A glutamate near the end of the target's chain stands out at this site, offering a negative charge beside a hydrophobic stretch of beta strands. The target is a phage tail tube protein from Cloacibacillus, possibly just one domain of it, and the binder is a nanobody. All structures and binding effects here are computed, not measured in a laboratory.

Target: MGDRKLAGVITLTVDGEKQSCAGNFKFNLGTPTRTTLVGQDGVHGFSEEPTAPYIEGDLRKTKGLDVKAFYNKEGIDAQLKLGTGETFVFIDGWVNGEGTIDTKEATMPFRFDAMSAEQV

Starting nanobody: QVQLQESGGGLVQPGGSLRLSCAASGTDVSESAMGWYRQAPGKERELVASILRGNLEVYAESVEGRFTISRDNVKNTLYLQMNSLKPEDTAMYYCRDRRSNSWGQGTQVTVSS

This is the structural model for those sequences.
Amino acid sequence: MGDRKLAGVITLTVDGEKQSCAGNFKFNLGTPTRTTLVGQDGVHGFSEEPTAPYIEGDLRKTKGLDVKAFYNKEGIDAQLKLGTGETFVFIDGWVNGEGTIDTKEATMPFRFDAMSAEQV
Amino acid sequence: QVQLQESGGGLVQPGGSLRLSCAASGTDVSESAMGWYRQAPGKERELVASILRGNLEVYAESVEGRFTISRDNVKNTLYLQMNSLKPEDTAMYYCRDRRSNSWGQGTQVTVSS
């Protein structure tokens, strides 16, 4: 607990409530994707394509969680705090996903897309 | 039209305290992700503290434990209580409504003897 550092997500908070994270988390802050443009006479530069901020992974279905309400959340914010201490905020977003619950593993697929994200 | 007006800046000695205020109109501070940013000369503007929907407070590591963000929904005002101020806290401080991407004009905080 106190001495063990995890490489992945330690704390995910969605709409002010901490979530039980099962695994497979990844996120994107909306950093543009760059493509290097190369010609026969050398490197010409790069182009950029926008990337939407998002968080995705698997949550654990906990007792008392209102599944339908959770998957309908919009106009909300999320916080992602890593085991290494970095904190990221995702602003004005929505839960986006299938809503398919795995009863054997008690997992909920999670996707959160946001209008913006920022490292604190 | 969202308008944000900061106040409460000034000159203070190291170890002192200030409370910044950000009066908002055209937006509801309780329904938005609000934040305080600062910009020191020659540096990029950085997030200092934010209060998210659901009242989650988020702080930059450099100010955690010293600064407290809050809001008063009746006055529609965002606050930043700054304690144990250090010379490196010297900057222009800006209020931001993250939802509308609106900024105030800033209030200067100077920490010096």
């Amino acid at each position: 607990m106190g001495d063990r550092k995890l490489a992945g997500v330690i704390t995910l908070t969605v709409d002010g409530e901490k979530q039980s994270c099962a695994g497979n988390f990844k996120f994107n802050l909306g950093t543009p994707t760059r493509t290097t443009l190369v010609g026969q006479d050398g490197v010409h530069g790069f182009s950029e394509e926008p990337t939407a901020p998002y968080i995705e992974g698997d949550l654990r279905k906990t007792k008392g969680l209102d599944v339908k309400a959770f998957y309908n959340k919009e106009g909300i914010d999320a916080q992602l705090k890593l085991g290494t201490g970095e904190t990221f905020v995702f602003i004005d977003g929505w839960v986006n996903g299938e809503g398919t619950i795995d009863t054997k593993e008690a997992t909920m697929p999670f996707r959160f897309d946001a209008m913006s994200a920022e490292q604190v | 039209q969202v308008q944000l007006q900061e106040s409460g800046g000034g000159l203070v000695q190291p170890g002192g305290s200030l409370r910044l205020s950000c009066a908002a109109s055209g937006t509801d501070v309780s329904e938005s992700a609000m934040g305080w940013y600062r910009q020191a000369p020659g540096k990029e503007r950085e997030l200092v503290a934010s209060i998210l929907r659901g009242n989650l407070e988020v702080y930059a590591e450099s100010v955690e434990g010293r600064f407290t963000i809050s809001r008063d929904n009746v006055k529609n005002t965002l606050y930043l209580q700054m304690n144990s101020l250090k010379p490196e806290d010297t900057a222009m401080y800006y209020c931001r409504d993250r939802r509308s991407n609106s900024w105030g004009q800033g209030t200067q905080v100077t920490v010096s003897s």

Numbering runs sequentially along each chain, without an antibody scheme. In the starting model, the binder's Y37, R96 and R98 converge on that glutamate, the target's E118. Every swap is made in the binder, and each variant is compared with the working design, the best so far.

The binder's R53, in CDR2, touches the target's D77 and hydrogen-bonds to G75, while L56 rests against the target's T13 and Q79. With R53->K and L56->Y, would you expect a stronger or weaker binder?

Result: Weaker, by prediction. No reliable binding arrangement emerges, and neither swap can be blamed individually.

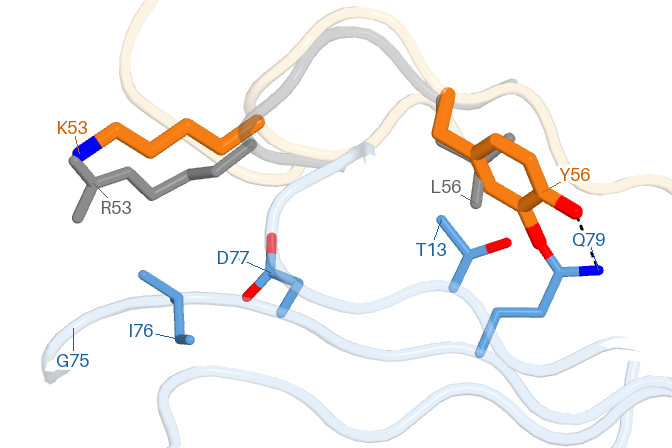
R53->K and L56->Y near the target's T13, G75, D77 and Q79, with old side chains gray, new ones orange and target residues blue. The close-ups each come from a single predicted structure, whose polar contacts are dashed; the description keeps to bonds found in a majority of the models.

S100, in CDR3, makes no lasting contact with the target. How does S100->T alter predicted recognition?

Result: Recognition is essentially unchanged. Threonine also stays clear of the target, and the starting design stands.

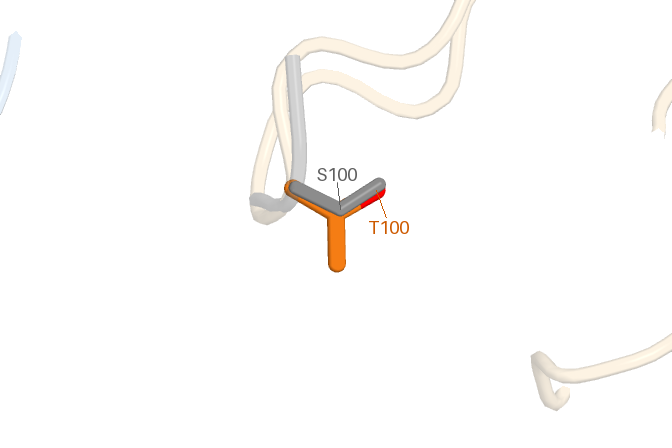
S100->T, with no target residue close enough to draw.

L56 lies against the target's T13 and Q79, while S100 is free. Should you prioritize L56->V with S100->T?

Result: Yes; predicted binding rises, and both swaps enter the working design. V56 meets the target's G16 and Q79, the binder's V58 gains Q79 and T87, and R98 adds contact with E118. Since S100->T alone was neutral, valine probably deserves the credit, perhaps letting CDR2 settle closer.

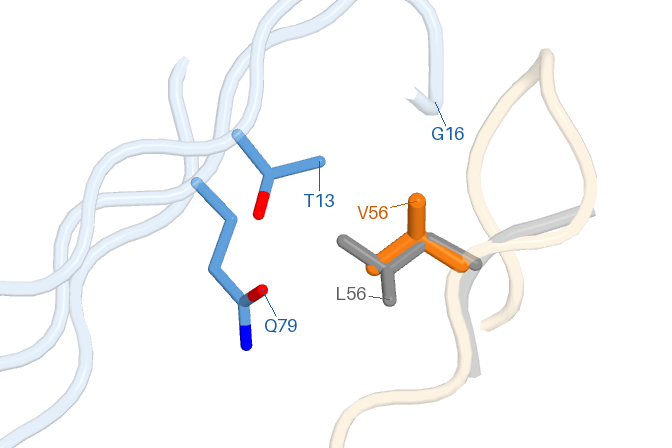
L56->V beside the target's T13, G16 and Q79.

V58, in CDR2, touches the target's Q79, T87, V89 and V120, and R99, in CDR3, forms a salt bridge with the target's D92. Would V58->Y with R99->Y compromise the binder's hold?

Result: Yes, severely, in the prediction. The complex cannot be modelled with confidence. Added bulk or lost charge could be responsible, but this pair cannot separate them.

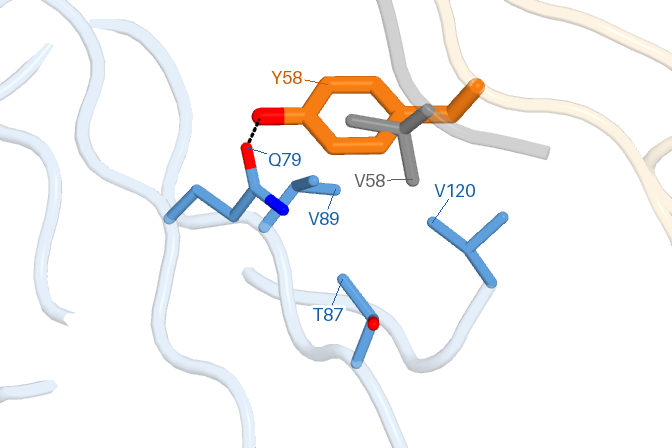
V58->Y among the target's Q79, T87, V89 and V120.

R53 now bridges to the target's D77 and D92, and the adjacent G54 grazes the target's G16. Can you tell whether R53->H with G54->D improves or worsens predicted binding?

Result: It worsens it greatly, leaving no dependable docking position. Together the swaps remove a positive charge and add a negative one near the target's aspartates, a plausible source of repulsion.

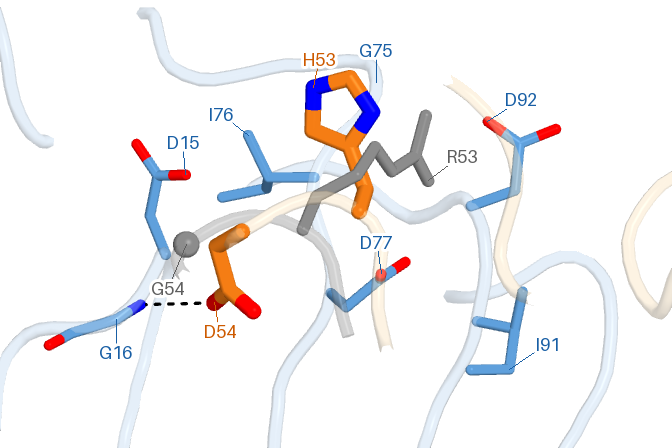
R53->H and G54->D near the target's D15, G16, D77 and D92.

L52, in CDR2, sits against the target's D77 and V89. With L52->K, would you expect a stronger or weaker binder?

Result: Far weaker, as computed, with no convincing placement on the target. Although D77 offers an opposite charge, the likely problem is burying lysine against hydrophobic V89.

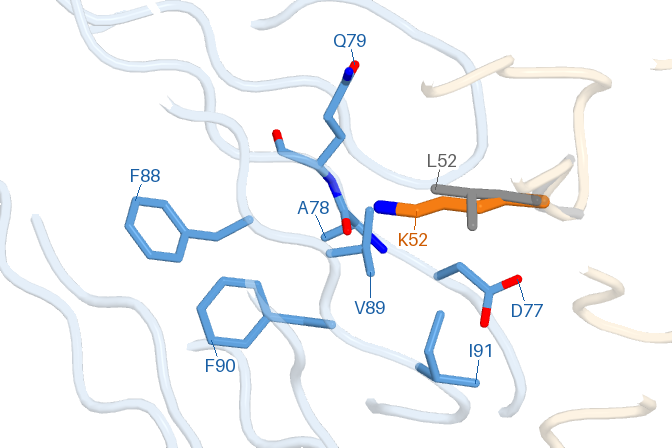
L52->K laid onto the earlier design's pose, near the target's D77, Q79, V89 and I91.

A33, in CDR1, touches the target's I91. How does A33->P alter modelled recognition?

Result: It stays about the same, and alanine remains. Proline keeps I91 and reaches D77, while the binder's R98 loses some contact with E118, so gain and loss may cancel.

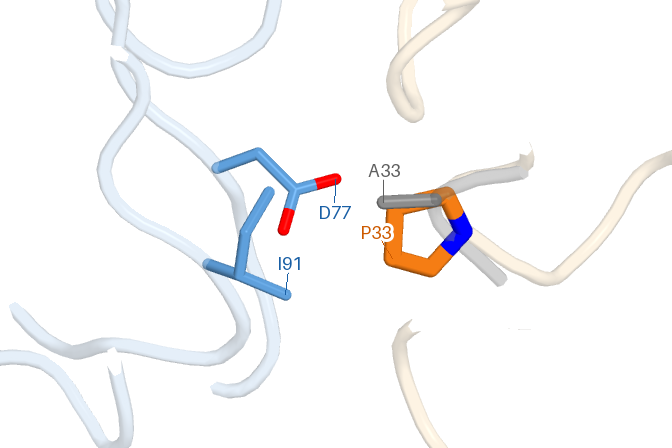
A33->P beside the target's D77 and I91.

R98, in CDR3, lies along the target's I91 and forms a salt bridge with E118. Should you prioritize R98->L?

Result: Yes; predicted binding rises, and L98 joins the working design. Leucine keeps the I91 contact but gives up E118, as does the binder's L47. A hydrophobic side chain probably suits I91 better, and the binder's R96 remains available to balance the glutamate.

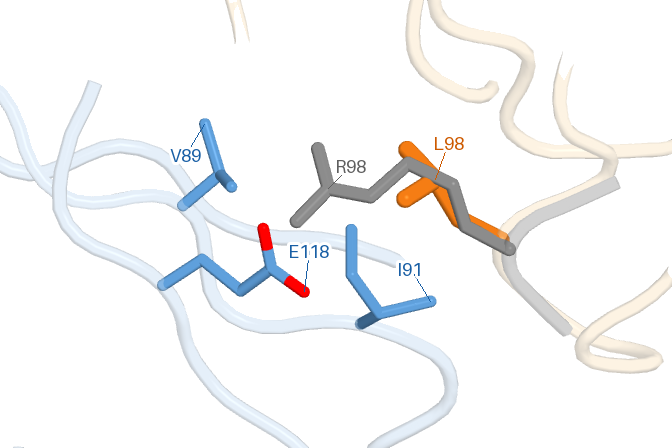
R98->L near the target's V89, I91 and E118.

E57, in CDR2, has no steady partner on the target. Would E57->T compromise the hold?

Result: Unlikely; the predicted hold stays about the same. Threonine finds no partner either and is not kept.

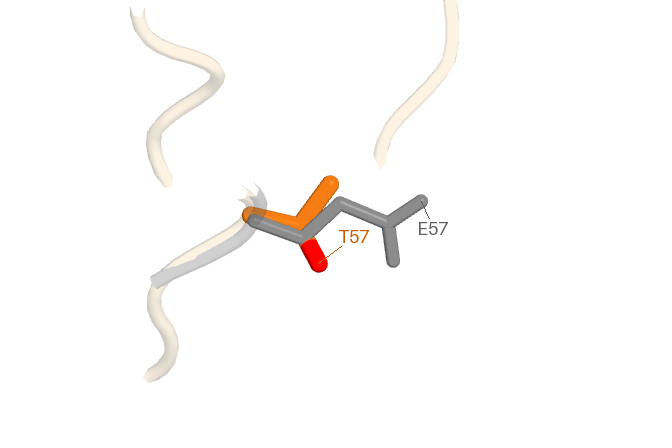
E57->T, with no target residue within drawing range.

Y59, in CDR2, only brushes the target's V120. Does Y59->N improve or worsen predicted binding?

Result: Neither; it looks neutral. Asparagine makes the same glancing contact, suggesting the ring contributes little. Y59 stays.

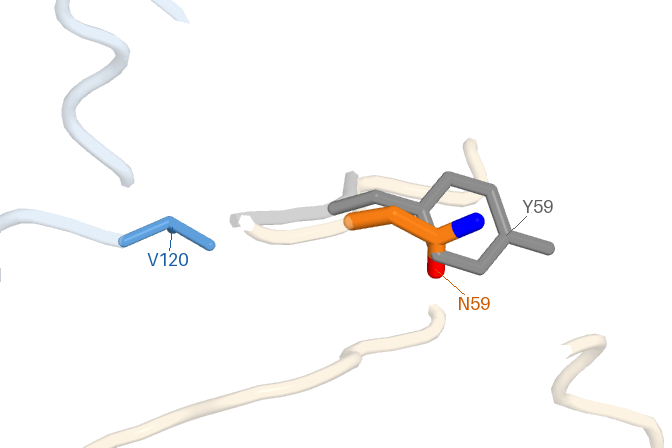
Y59->N near the target's V120.

V58 rests against the target's Q79, T87, V89 and V120. With V58->L, would you expect a stronger or weaker binder?

Result: Weaker, in the model. Leucine touches the same residues, so the contacts do not explain the drop.

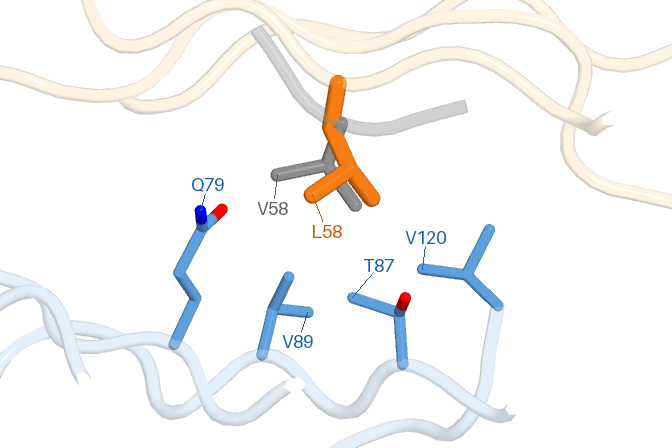
V58->L among the target's Q79, T87, V89 and V120.

R99 lies against the target's D92. How does R99->F alter predicted recognition?

Result: Recognition worsens. Phenylalanine still touches D92, but contacts vanish between the binder's R53, V56 and V58 and the target's D77, G16 and Q79, respectively. An uncharged ring probably suits this acidic patch poorly, and the disturbance seems to reach CDR2.

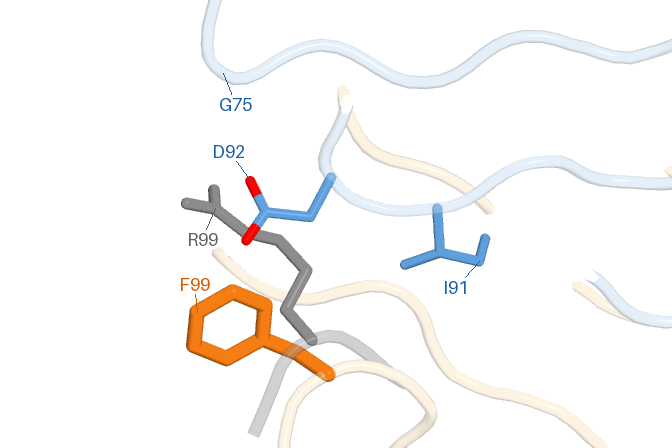
R99->F near the target's G75, I91 and D92.

V58 still meets the target's Q79, T87, V89 and V120. Should you prioritize V58->Y on its own?

Result: No particular reason to; predicted binding barely changes, and valine stays. Tyrosine trades Q79 and V89 for a hydrogen bond to the V120 backbone, which may compensate. This casts suspicion on R99->Y in the earlier pair, although the working design has since changed.

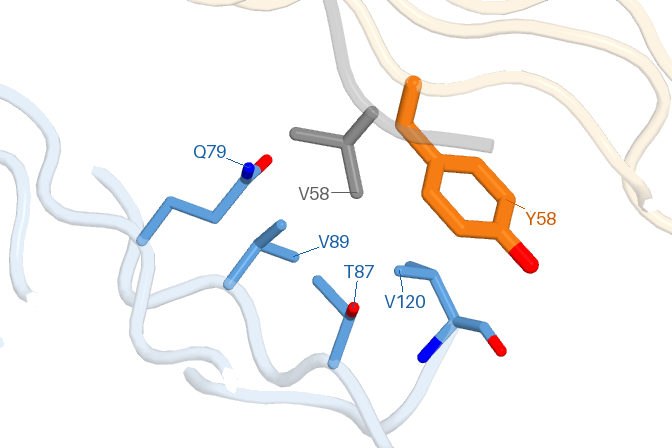
V58->Y beside the target's Q79, T87, V89 and V120.

E57 remains without a lasting target contact. Would E57->Q compromise the hold?

Result: Unlikely; the computed hold is comparable, and the swap is set aside. Glutamine is also unengaged, so charge seems unimportant here.

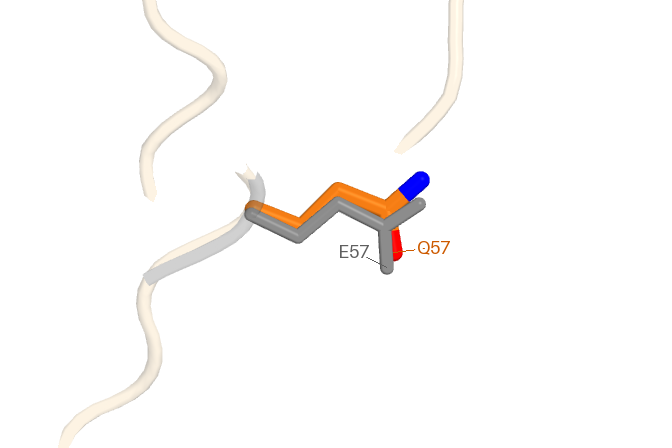
E57->Q, with no target residue near enough to show.

L52 touches the target's D77 and V89, and Y59 skims V120. Does L52->F with Y59->G improve or worsen predicted binding?

Result: Neither, so the working design stands. F52 adds the target's Q79, and G59 still skims V120. The binder's R53 exchanges its hydrogen bonds with G75 and D77 for a salt bridge to D15, R99 takes over those former partners, and A33 loses I91. The interface appears to rearrange without net gain.

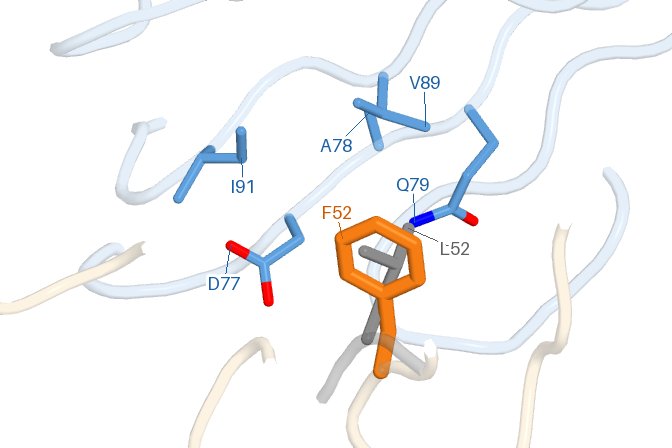
L52->F near the target's D77, Q79, V89 and I91.

Consider again V58, against the target's Q79, T87, V89 and V120. With V58->G, would you expect a stronger or weaker binder?

Result: Far stronger, by prediction, and G58 is kept. Glycine only grazes Q79, T87 and V120, and the binder's R53 lets go of D77. However, the binder's E57 backbone now hydrogen-bonds to the target's Q79, E64 bridges to K81, and L47 regains E118. Removing the side chain may let the neighbouring backbone approach or bend more freely. Size alone is no guide, since tyrosine was tolerated and leucine was not.

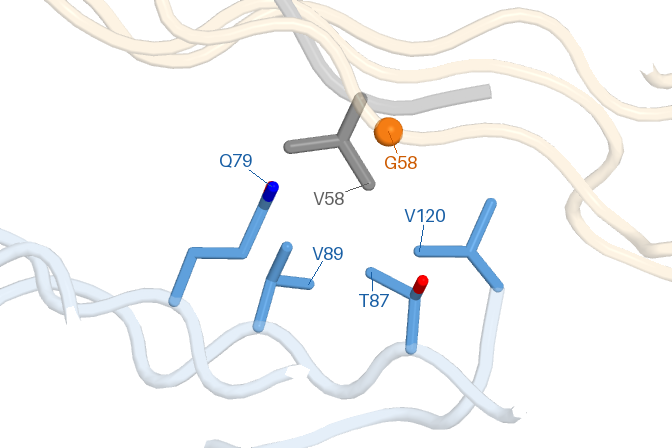
V58->G beside the target's Q79, T87, V89 and V120.

The best design overall carries L56->V, V58->G, R98->L and S100->T. It is predicted to bind far better than the start, with a confidently modelled interface.

Final nanobody: QVQLQESGGGLVQPGGSLRLSCAASGTDVSESAMGWYRQAPGKERELVASILRGNVEGYAESVEGRFTISRDNVKNTLYLQMNSLKPEDTAMYYCRDLRTNSWGQGTQVTVSS

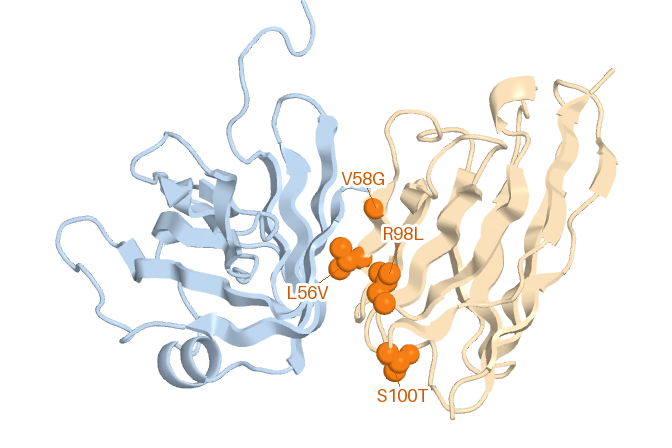
The final complex, with the target pale blue, the binder pale orange and side chains that differ from the start as orange spheres.

For this target, the predictions favor a hydrophobic centre with charged partners around it. The binder's L52 covers the target's V89, while A33 and L98 cover I91. Along CDR2, compact V56 meets the target's T13, G16 and Q79, and glycine is the best option tried at 58. Binder positions 57, 59 and 100 tolerate the swaps tested.

Around that centre, the binder's R53 pairs with the target's D15, R99 with D77 and D92, and E64 with K81. The binder's Y37, L47 and R96 hold the target's E118, though these were never varied. The predictions argue against lysine at 52, leucine at 58 and an aromatic ring at 99, and, less certainly because it changed only alongside other swaps, against replacing R53.